Our target was a tryptophan synthase beta chain-like PALP domain-containing protein from a Planctomycetota bacterium: MLDPSTGFPVMNHERDDETTSTGLADLLPQVDIAGAARCLAGVVRRTPLIPFDCSNPALELRLKAEHLQETGSFKARGAWNQISKLTPETAAAGVVCTSSGNHGRALSWAAQRACVGATVFMPQDAYPNKIAACREAGAQVVLCPTREECEERCARAVAEGAQLIHPYDAQRTLEGAGTVGLEIAEDWPEVDVVIVPVGGGGLISGTSLALKRALGDSVKVVGAEPAGAPSLALGMETGKPVILTDITTAIQGLCPLHSGQINIDICSRTVDLMRLVEDDAILAAQARLVAAGEKVEPAGAAAAALVFSERLPREWLAERSQAEPLRVAVVISGGNADPEQLAALGGQV

The starting design was an 86-residue minibinder: MIWKDGEGISSVIIQFEGKFHVFPVGESYEAEEILLRLARELGIEIVEGKILLWARVKDKEKFKEYYARLKKELAELAAREAARAS

In silico complex, binder last:
């Protein structure tokens, strides 16, 4: 319903009661995260929850270490879940994507493991290490003069029968990514807060759904989204994907054109809080994690940035102490940092 | 944009012709004052959402003026903040 005075959708202040634990048990039963976990078993790593001393006795902080995952990021989970479920006929046609980052690397790896042909379309100015990572995994890399040509050539391949493997706007992708949340719930059922970096929304939608199904309202899910590209936050406000212009974040992996409708629908029911974070805070968090010995890329530090800059609601910390801390997990979504950038922080390349 | 929990504004967001234009501004109450003052001067609607607050502009000439004035004043704010930090 539109507000007749503004023309904008009316905000329903009562809709949050639909996220109660009993209602979430039945939410989207076709989204099969448990099935994705069975599919991923023995193929991807069950990553650890690493204790991290944040110098606040009221907080017990742990890192969900997806930077230690196959291909260096959580993207391996979604890529494998999609590729392993192809029919022989669709697999024979091969898989494609238009990503030069963690998704392209993960797709290349998953395709090689499944003996499926992969083509990754990249702008010709993609960093050499990103090109090499996909080629070393056996994918064909097609370099394009512009991003528009990448999209056009990828679409042509799909029209000719190749299977598009989407990095975040597909059910199989969020089911795979959601196994991060399932593992947190199994390994630390006492967790109070889980903070997730937000790019296209696949990680947070899958993770939040898994956590709410397993733990109900005892867990709060927080999204950490770059202030320069708040596509999911705006999508949640409007109920539909929005078009961003003048995107101003430099954080690779967290600046998609829009969030997918499926991710908006899930997150509107399962995410308790969205926080926009500045690039500087993200980079400072990355530096702190690297100084502590964790090989983390900038995007992987966005969730930690909320903790290090004290951006959680103060009432969540009320009554917390060393004896009864707030138990916080931050998802470290990836570790594929630019080698020069990582070296400047004193990290091992 | 204004955070509902009083943390100040991290981004200025303008909606025009179905698109969202985003200006990260850091956490600054002065940026909030600039956003709201210019919106009042130009008769521009401020949409108050559950999480976010943004300017919605329907008139192309108002959009051009609001965009230009915001960009200028926010750049001047950033320069003043940088000078104080040095």
């Amino acid at each position: 319903m539109l507000d007749p005075s503004t023309g904008f959708p009316v905000m329903n202040h009562e809709r949050d009661d639909e996220t109660t634990s009993t209602g979430l048990a039945d939410l989207l039963p076709q989204v099969d995260i448990a099935g994705a976990a069975r599919c991923l078993a023995g193929v991807v790593r069950r990553t650890p929850l690493i204790p991290f001393d944040c110098s606040n006795p009221a907080l017990e902080l742990r890192l969900k270490a997806e930077h230690l995952q196959e291909t260096g990021s959580f993207k391996a989970r979604g890529a494998w879940n999609q590729i392993s479920k192809l029919t022989p006929e669709t697999a024979a046609a091969g898989v494609v994507c238009t990503s030069s980052g963690n998704h392209g690397r993960a797709l290349s790896w998953a395709a090689q493991r499944a003996c499926v042909g992969a083509t990754v379309f990249m702008p010709q100015d993609a960093y050499p290490n990103k090109i090499a990572a996909c080629r070393e995994a056996g994918a064909q890399v097609v370099l394009c003069p512009t991003r528009e040509e990448c999209e056009e050539r990828c679409a042509r391949a799909v029209a000719e029968g190749a299977q598009l493997i989407h990095p975040y706007d597909a059910q199989r992708t969020l089911e795979g990514a959601g196994t991060v949340g399932l593992e947190i719930a199994e390994d630390w059922p006492e967790v109070d807060v889980v903070i997730v970096p937000v790019g296209g929304g696949g990680l947070i939608s899958g993770t939040s759904l898994a956590l709410k199904r397993a733990l109900g309202d005892s867990v709060k899910v927080v999204g950490a989204e770059p202030a320069g590209a708040p596509s999911l936050a705006l999508g949640m406000e409007t109920g539909k994907p929005v078009i961003l212009t003048d995107i101003t974040t430099a954080i690779q992996g967290l600046c998609p054109l829009h969030s997918g409708q499926i991710n908006i629908d899930i997150c509107s029911r399962t995410v308790d809080l969205m926080r926009l974070v500045e690039d500087d805070a993200i980079l400072a968090a990355q530096a702190r994690l690297v100084a502590a010995g964790e090989k983390v890329e900038p995007a992987g530090a966005a969730a930690a940035a909320l903790v290090f800059s004290e951006r959680l609601p103060r009432e969540w910390l009320a009554e917390r102490s060393q004896a009864e801390p707030l138990r916080v997990a931050v998802v470290i979504s990836g570790g594929n940092a630019d080698p020069e950038q990582l070296a400047a922080l004193g990290g091992q390349v | 944009m204004i955070w509902k929990d009083g943390e100040g504004i991290s981004s200025v967001i303008i909606q025009f012709e179905g698109k969202f234009h985003v200006f990260p501004v850091g956490e600054s109450y002065e940026a909030e004052e600039i956003l709201l003052r210019l919106a009042r001067e130009l008769g521009i609607e401020i949409v108050e959402g559950k999480i976010l607050l943004w300017a919605r502009v329907k008139d192309k000439e108002k959009f051009k003026e609001y965009y230009a004035r915001l960009k200028k004043e926010l750049a001047e704010l950033a320069a003043r903040e940088a000078a104080r930090a040095s």

The site spanned a target helix bearing Leu234 and Glu237, a loop from Val242 to Thr248, and a strand carrying Met274 to Leu276, with Arg311 nearby. The binder laid its second strand along that loop and set residues 50 to 54 against the helix. All the structures and binding outcomes you will meet were computed, and none was measured.

Each variant was built on the best binder so far, which I will call the template. Mutations were always in the binder, and any residue numbered above 200 is the target's.

We began with Q15V, at a first-strand glutamine that only grazed the target's Phe8. Recognition of the target was predicted to deteriorate. No reliable binding pose emerged, and so faint a contact hardly explained why.

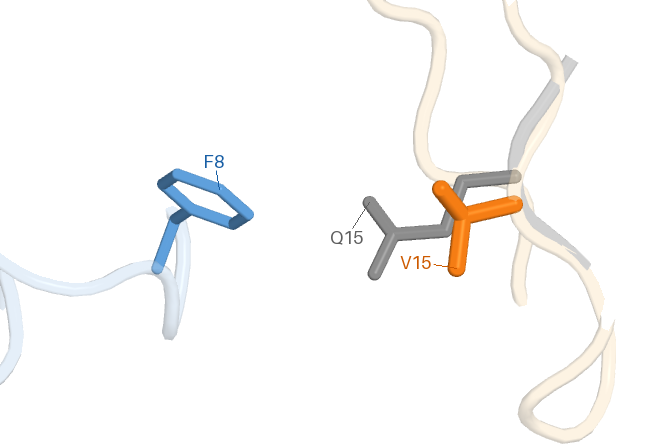
Q15V laid onto the earlier pose, with the old side chain gray, the new one orange and the target's Phe8 blue. These views use one predicted model apiece and draw its polar contacts as dashes; the text follows the consensus of the predictions, so the two can differ.

K60E reversed a charge in the binder's second helix, where Lys60 had no lasting contact with the target. The predicted outcome was a large gain of affinity, and this variant became the template. Glu60 also stayed off the target. Elsewhere, Ile51 gained packing against Met236 and Leu52 against Leu276, while the binder's Met1 and Trp3 let go of Leu276. The benefit was presumably indirect, perhaps through the binder's fold or overall charge.

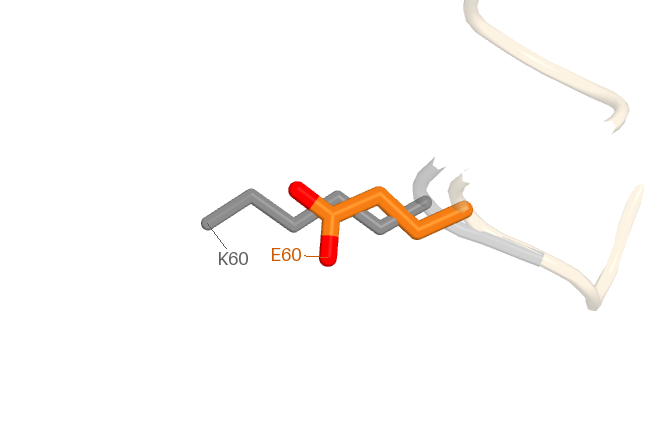
K60E, with no target residue near enough to be drawn.

Next came L36I+G49V+I51F. Leu36 lay off the interface in the first helix, Gly49 brushed Glu237, and Ile51 nestled among Ala233, Met236, Glu237 and Met274. This mutant was expected to bind far less avidly than the template. It found no dependable pose. Extra bulk may have crowded the binder's loop, but no single mutation could be blamed.

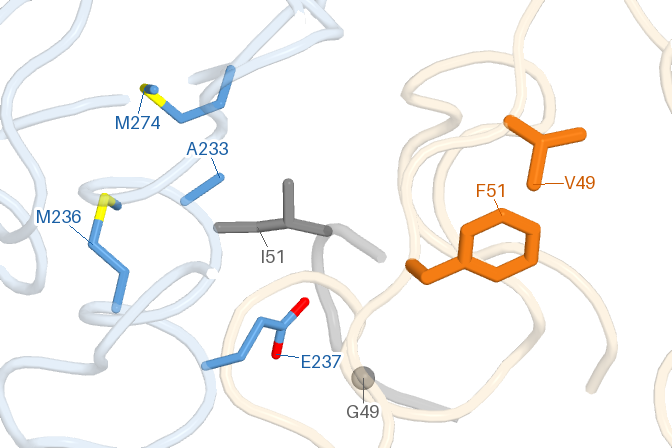
I51F and G49V laid onto the earlier pose, beside target Ala233, Met236, Glu237 and Met274.

In S11W+F20W+I51F, the Ile51 mutation was joined by changes at Ser11, which hydrogen-bonded to the Ala227 backbone, and Phe20, which rested on Leu234 and Val242. In predicted binding, the result was inferior to the template. Trp11 traded the hydrogen bond for packing, Trp20 additionally reached Thr238, and Phe51 left Ala233 while gaining Asp272 and Leu273. Ser10, Val22 and Pro24 each lost packing, suggesting that the larger rings unseated other parts of the binder.

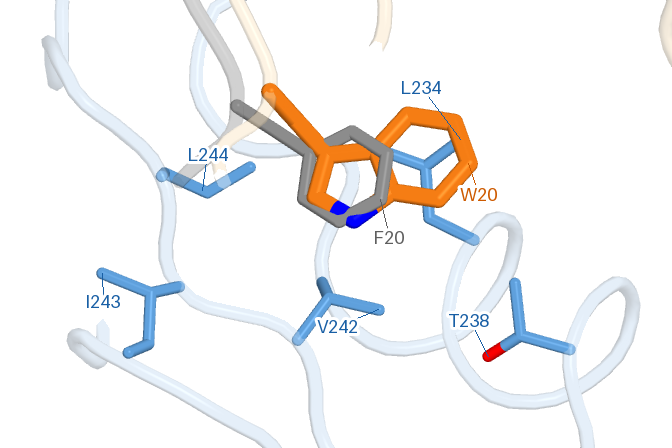
F20W among target Leu234, Thr238, Val242, Ile243 and Leu244.

G6L+G18I+K50R altered the binder's loops. Gly6 had no regular partner, Gly18 skimmed Ile243, and the Lys50 backbone hydrogen-bonded to Glu237. The computed verdict was a severe impairment. No convincing complex formed. Glycine permits backbone turns that other residues resist, so losing either glycine may have strained a loop.

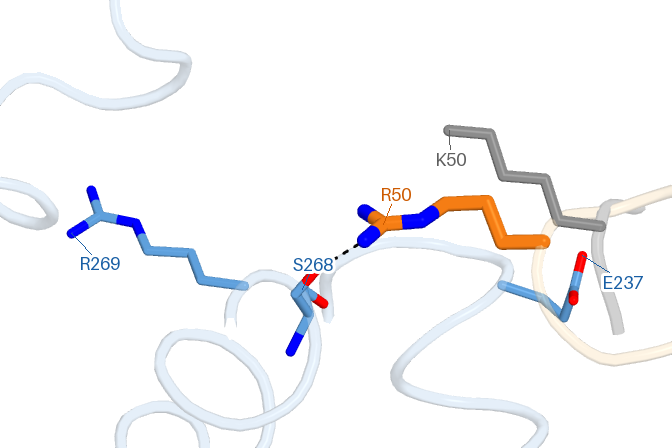
K50R near target Glu237, Ser268 and Arg269.

G26D added an acidic side chain to a loop glycine whose backbone hydrogen-bonded to Glu278. Given this mutation, the binder was predicted to bind worse. Asp26 formed salt bridges with Arg275 and Arg311, but in a different pose. Those attractive charge pairs apparently did not repay the loss of the earlier arrangement.

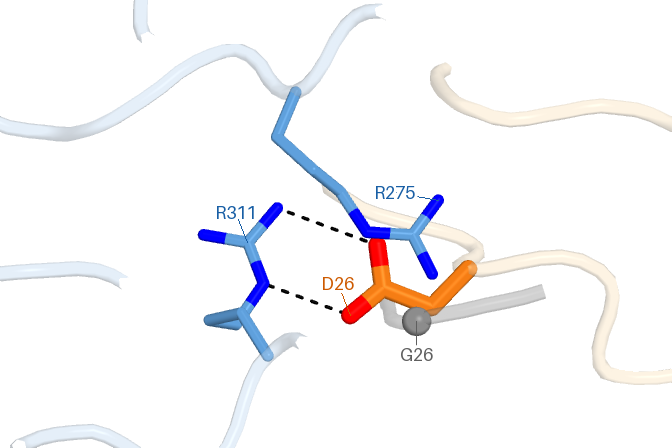
G26D with target Arg275 and Arg311, the old binder laid onto the new pose.

S10A+K19Q+E27D changed Ser10, which leaned on Leu276, Lys19, which lay against Thr245, and Glu27, which formed a salt bridge with Arg311. Modelled recognition deteriorated sharply, and the binder could not be placed with confidence. The shorter aspartate might have fallen short of Arg311, although either companion mutation could have contributed.

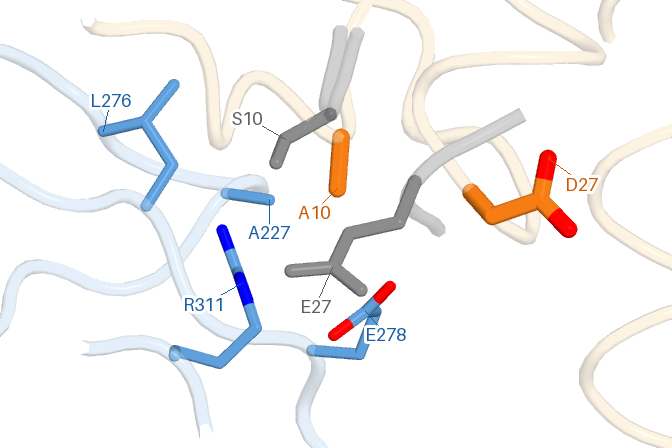
S10A and E27D with target Ala227, Leu276, Glu278 and Arg311.

E7I+S10E+I51F involved Glu7, which had no stable contact, Ser10 on Leu276, and Ile51 between the target's helix and strand. The prediction was a loss of affinity. In a different pose, Ile7 met Pro313 and Trp316, Glu10 paired with Arg275 and Arg311, and Phe51 again lost Ala233 while reaching Asp272 and Leu273. As with Asp26, new salt bridges seemed unable to make up for a displaced interface.

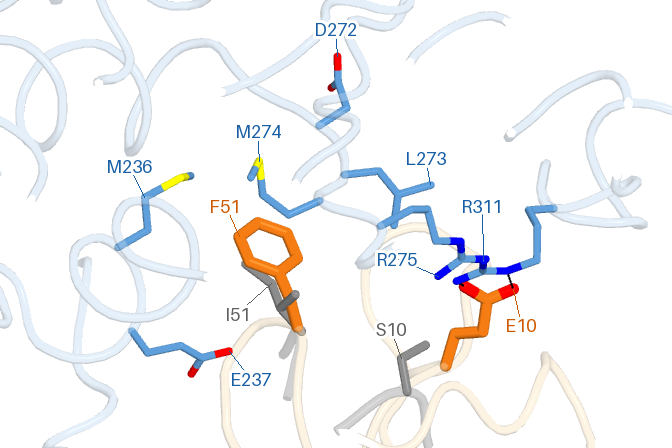
I51F and S10E with target residues including Met236, Asp272, Leu273, Met274, Arg275 and Arg311.

S10E+K50N+L52V combined the same Ser10 mutation with changes at Lys50 and Leu52, both hydrogen-bonded to Glu237 through their backbones. The Leu52 side chain also touched Ala233, Leu234, Glu237 and Leu276. This mutant was expected to bind much less avidly than the template. It yielded no trustworthy pose. Valine may have been too short to span the target's helix and strand, though it was not tested alone.

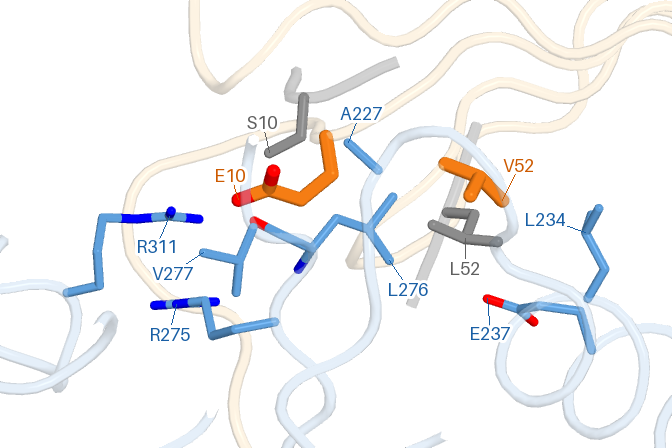
S10E and L52V laid onto the earlier pose, with target residues including Leu234, Glu237, Arg275, Leu276 and Arg311.

Then I51F was made by itself, replacing the isoleucine that fitted against Ala233, Met236, Glu237 and Met274. In computed binding, it was far inferior to the template, with no reliable pose. Here the cost belonged to one mutation, probably because a broad, rigid ring suited this spot less well than a compact branched chain. That reading also fitted the earlier combinations containing Phe51, all of which fell behind, though by differing amounts.

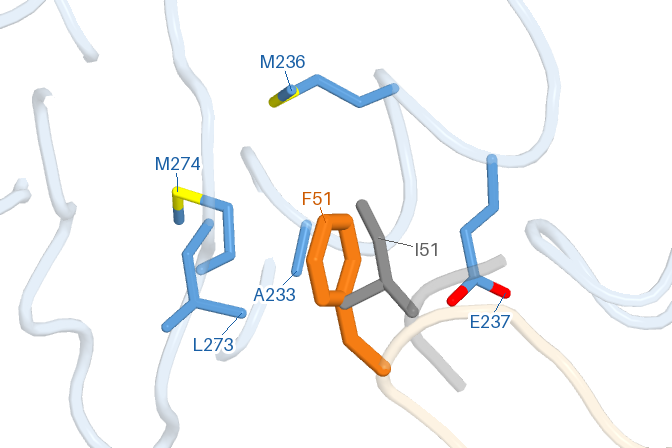
I51F among target Ala233, Met236, Glu237, Leu273 and Met274.

D5E+G6Y+H21Q came next. In the template, Asp5 just brushed Arg314, Gly6 had no steady partner, and His21 both packed against and hydrogen-bonded to Thr245. The computed verdict was a large improvement, and these mutations joined K60E in a new template. Glu5 formed a salt bridge with Arg311, Tyr6 grazed Arg314, and Gln21 preserved both interactions with Thr245. Glutamate's longer reach was a plausible contributor, but the credit belonged to the set.

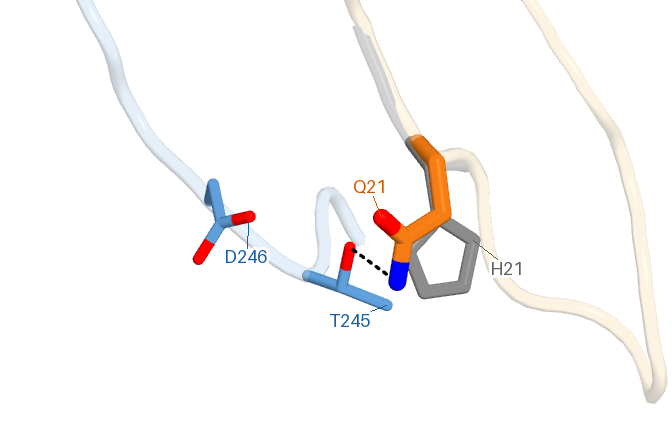
H21Q beside target Thr245 and Asp246.

Q21N+L52R+W54H changed that glutamine on Thr245, along with Leu52 in its largely hydrophobic patch and Trp54, which lay against Glu237. With these mutations, the binder was predicted to bind far worse. No credible pose remained. Burying arginine's charge beside Leu234 and Leu276 was a likely cost, and the smaller side chains at 21 and 54 may have added to it.

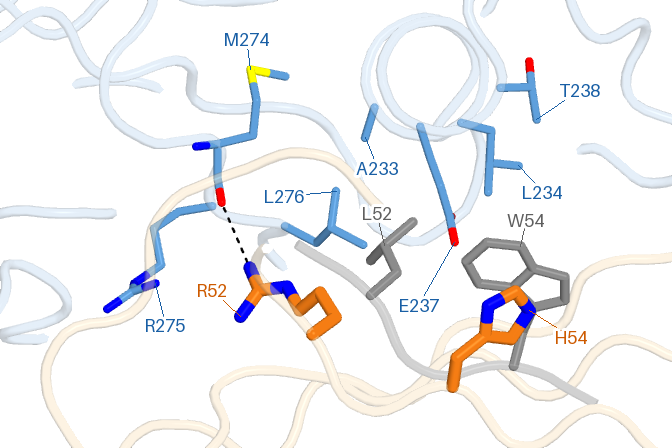
L52R and W54H with target residues including Ala233, Leu234, Glu237 and Leu276.

I2P sat near the binder's amino terminus, where Ile2 shared a backbone hydrogen bond with Asp272. Recognition was predicted to deteriorate greatly, and no clear docking emerged. Proline lacks an amide hydrogen and restricts the backbone, either of which could have disrupted that pairing.

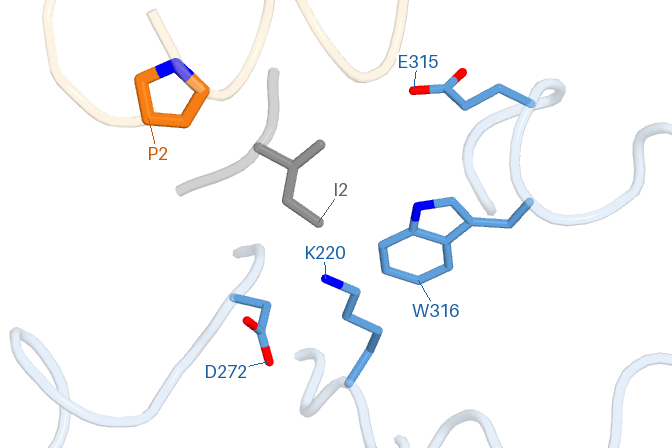
I2P near target Lys220, Asp272, Glu315 and Trp316.

E7H+S11P+I13V changed Glu7, lightly touching Arg314, Ser11, hydrogen-bonded to the Ala227 backbone, and Ile13, packed against Leu234. The predicted outcome was a loss of affinity. His7 found no lasting partner, Pro11 rested on Ala227 and Leu276 without the hydrogen bond, and Val13 scarcely reached Leu234. The pose shifted, breaking the Glu5 salt bridge and the Gln21 hydrogen bond and bringing Glu27 near the like charge of Glu278. Those costs probably outweighed the extra packing gained by Ile51 and Leu52.

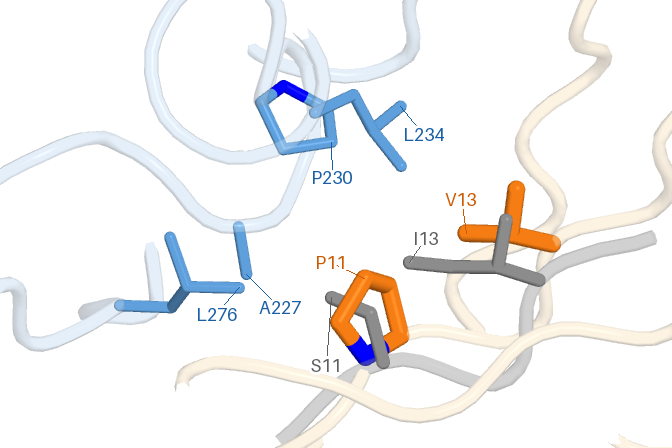
S11P and I13V with target Ala227, Pro230, Leu234 and Leu276.

F20E+E27Q+W54F replaced Phe20, which covered Leu234 and Val242 while its backbone paired with Ile243 and Thr245. It also changed Glu27, salt-bridged to Arg311, and Trp54, resting on Glu237. This mutant was expected to bind far less avidly than the template, and it gave no dependable pose. An acid on a hydrophobic surface, a neutralized salt bridge and a smaller ring could each have played a part.

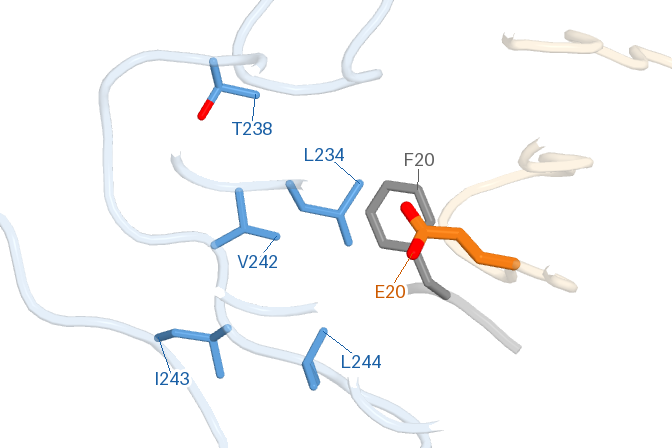
F20E among target Leu234, Thr238, Val242, Ile243 and Leu244.

The best design overall therefore carried D5E+G6Y+H21Q+K60E. It had a confidently modelled interface and was predicted to bind far better than the starting design.

Its sequence was: MIWKEYEGISSVIIQFEGKFQVFPVGESYEAEEILLRLARELGIEIVEGKILLWARVKDEEKFKEYYARLKKELAELAAREAARAS

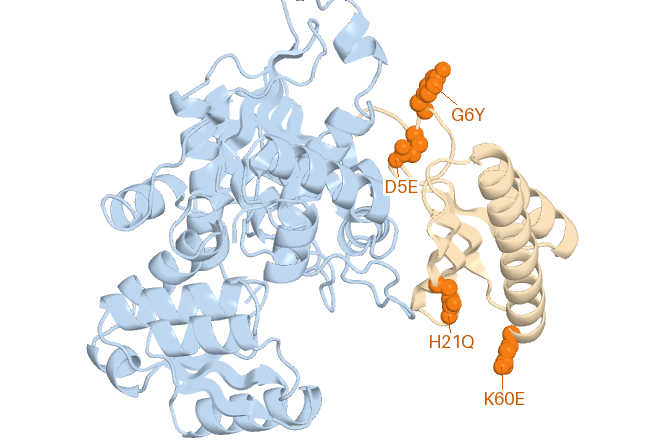
The whole final complex, with the target pale blue, the binder pale orange and the side chains changed by D5E+G6Y+H21Q+K60E as orange spheres.

So what did this target want from a binder? The predictions favored hydrophobic cover for Leu234, supplied by Ile13, Phe20 and Leu52, with a branched aliphatic residue at 51 against Met236 and Met274, and Trp54 over Glu237. Backbone hydrogen bonds framed that core, from Phe20 to Ile243 and Thr245, from residues 50 to 52 to Glu237, and from Ile2 to Asp272. Around it, the favored design had serine at 11 and glutamine at 21 for hydrogen bonding, and glutamates at 5 and 27 for Arg311. Glutamate at 60 helped from outside the interface.

The predictions argued most directly against phenylalanine at 51, proline at 2, valine at 15 and aspartate at 26, each tested alone. More tentatively, since the mutations came in groups, they disfavored putting charge at 20 or 52 and shortening the side chains at 13 or 52. Throughout, they favored new contacts only when the existing pose was preserved.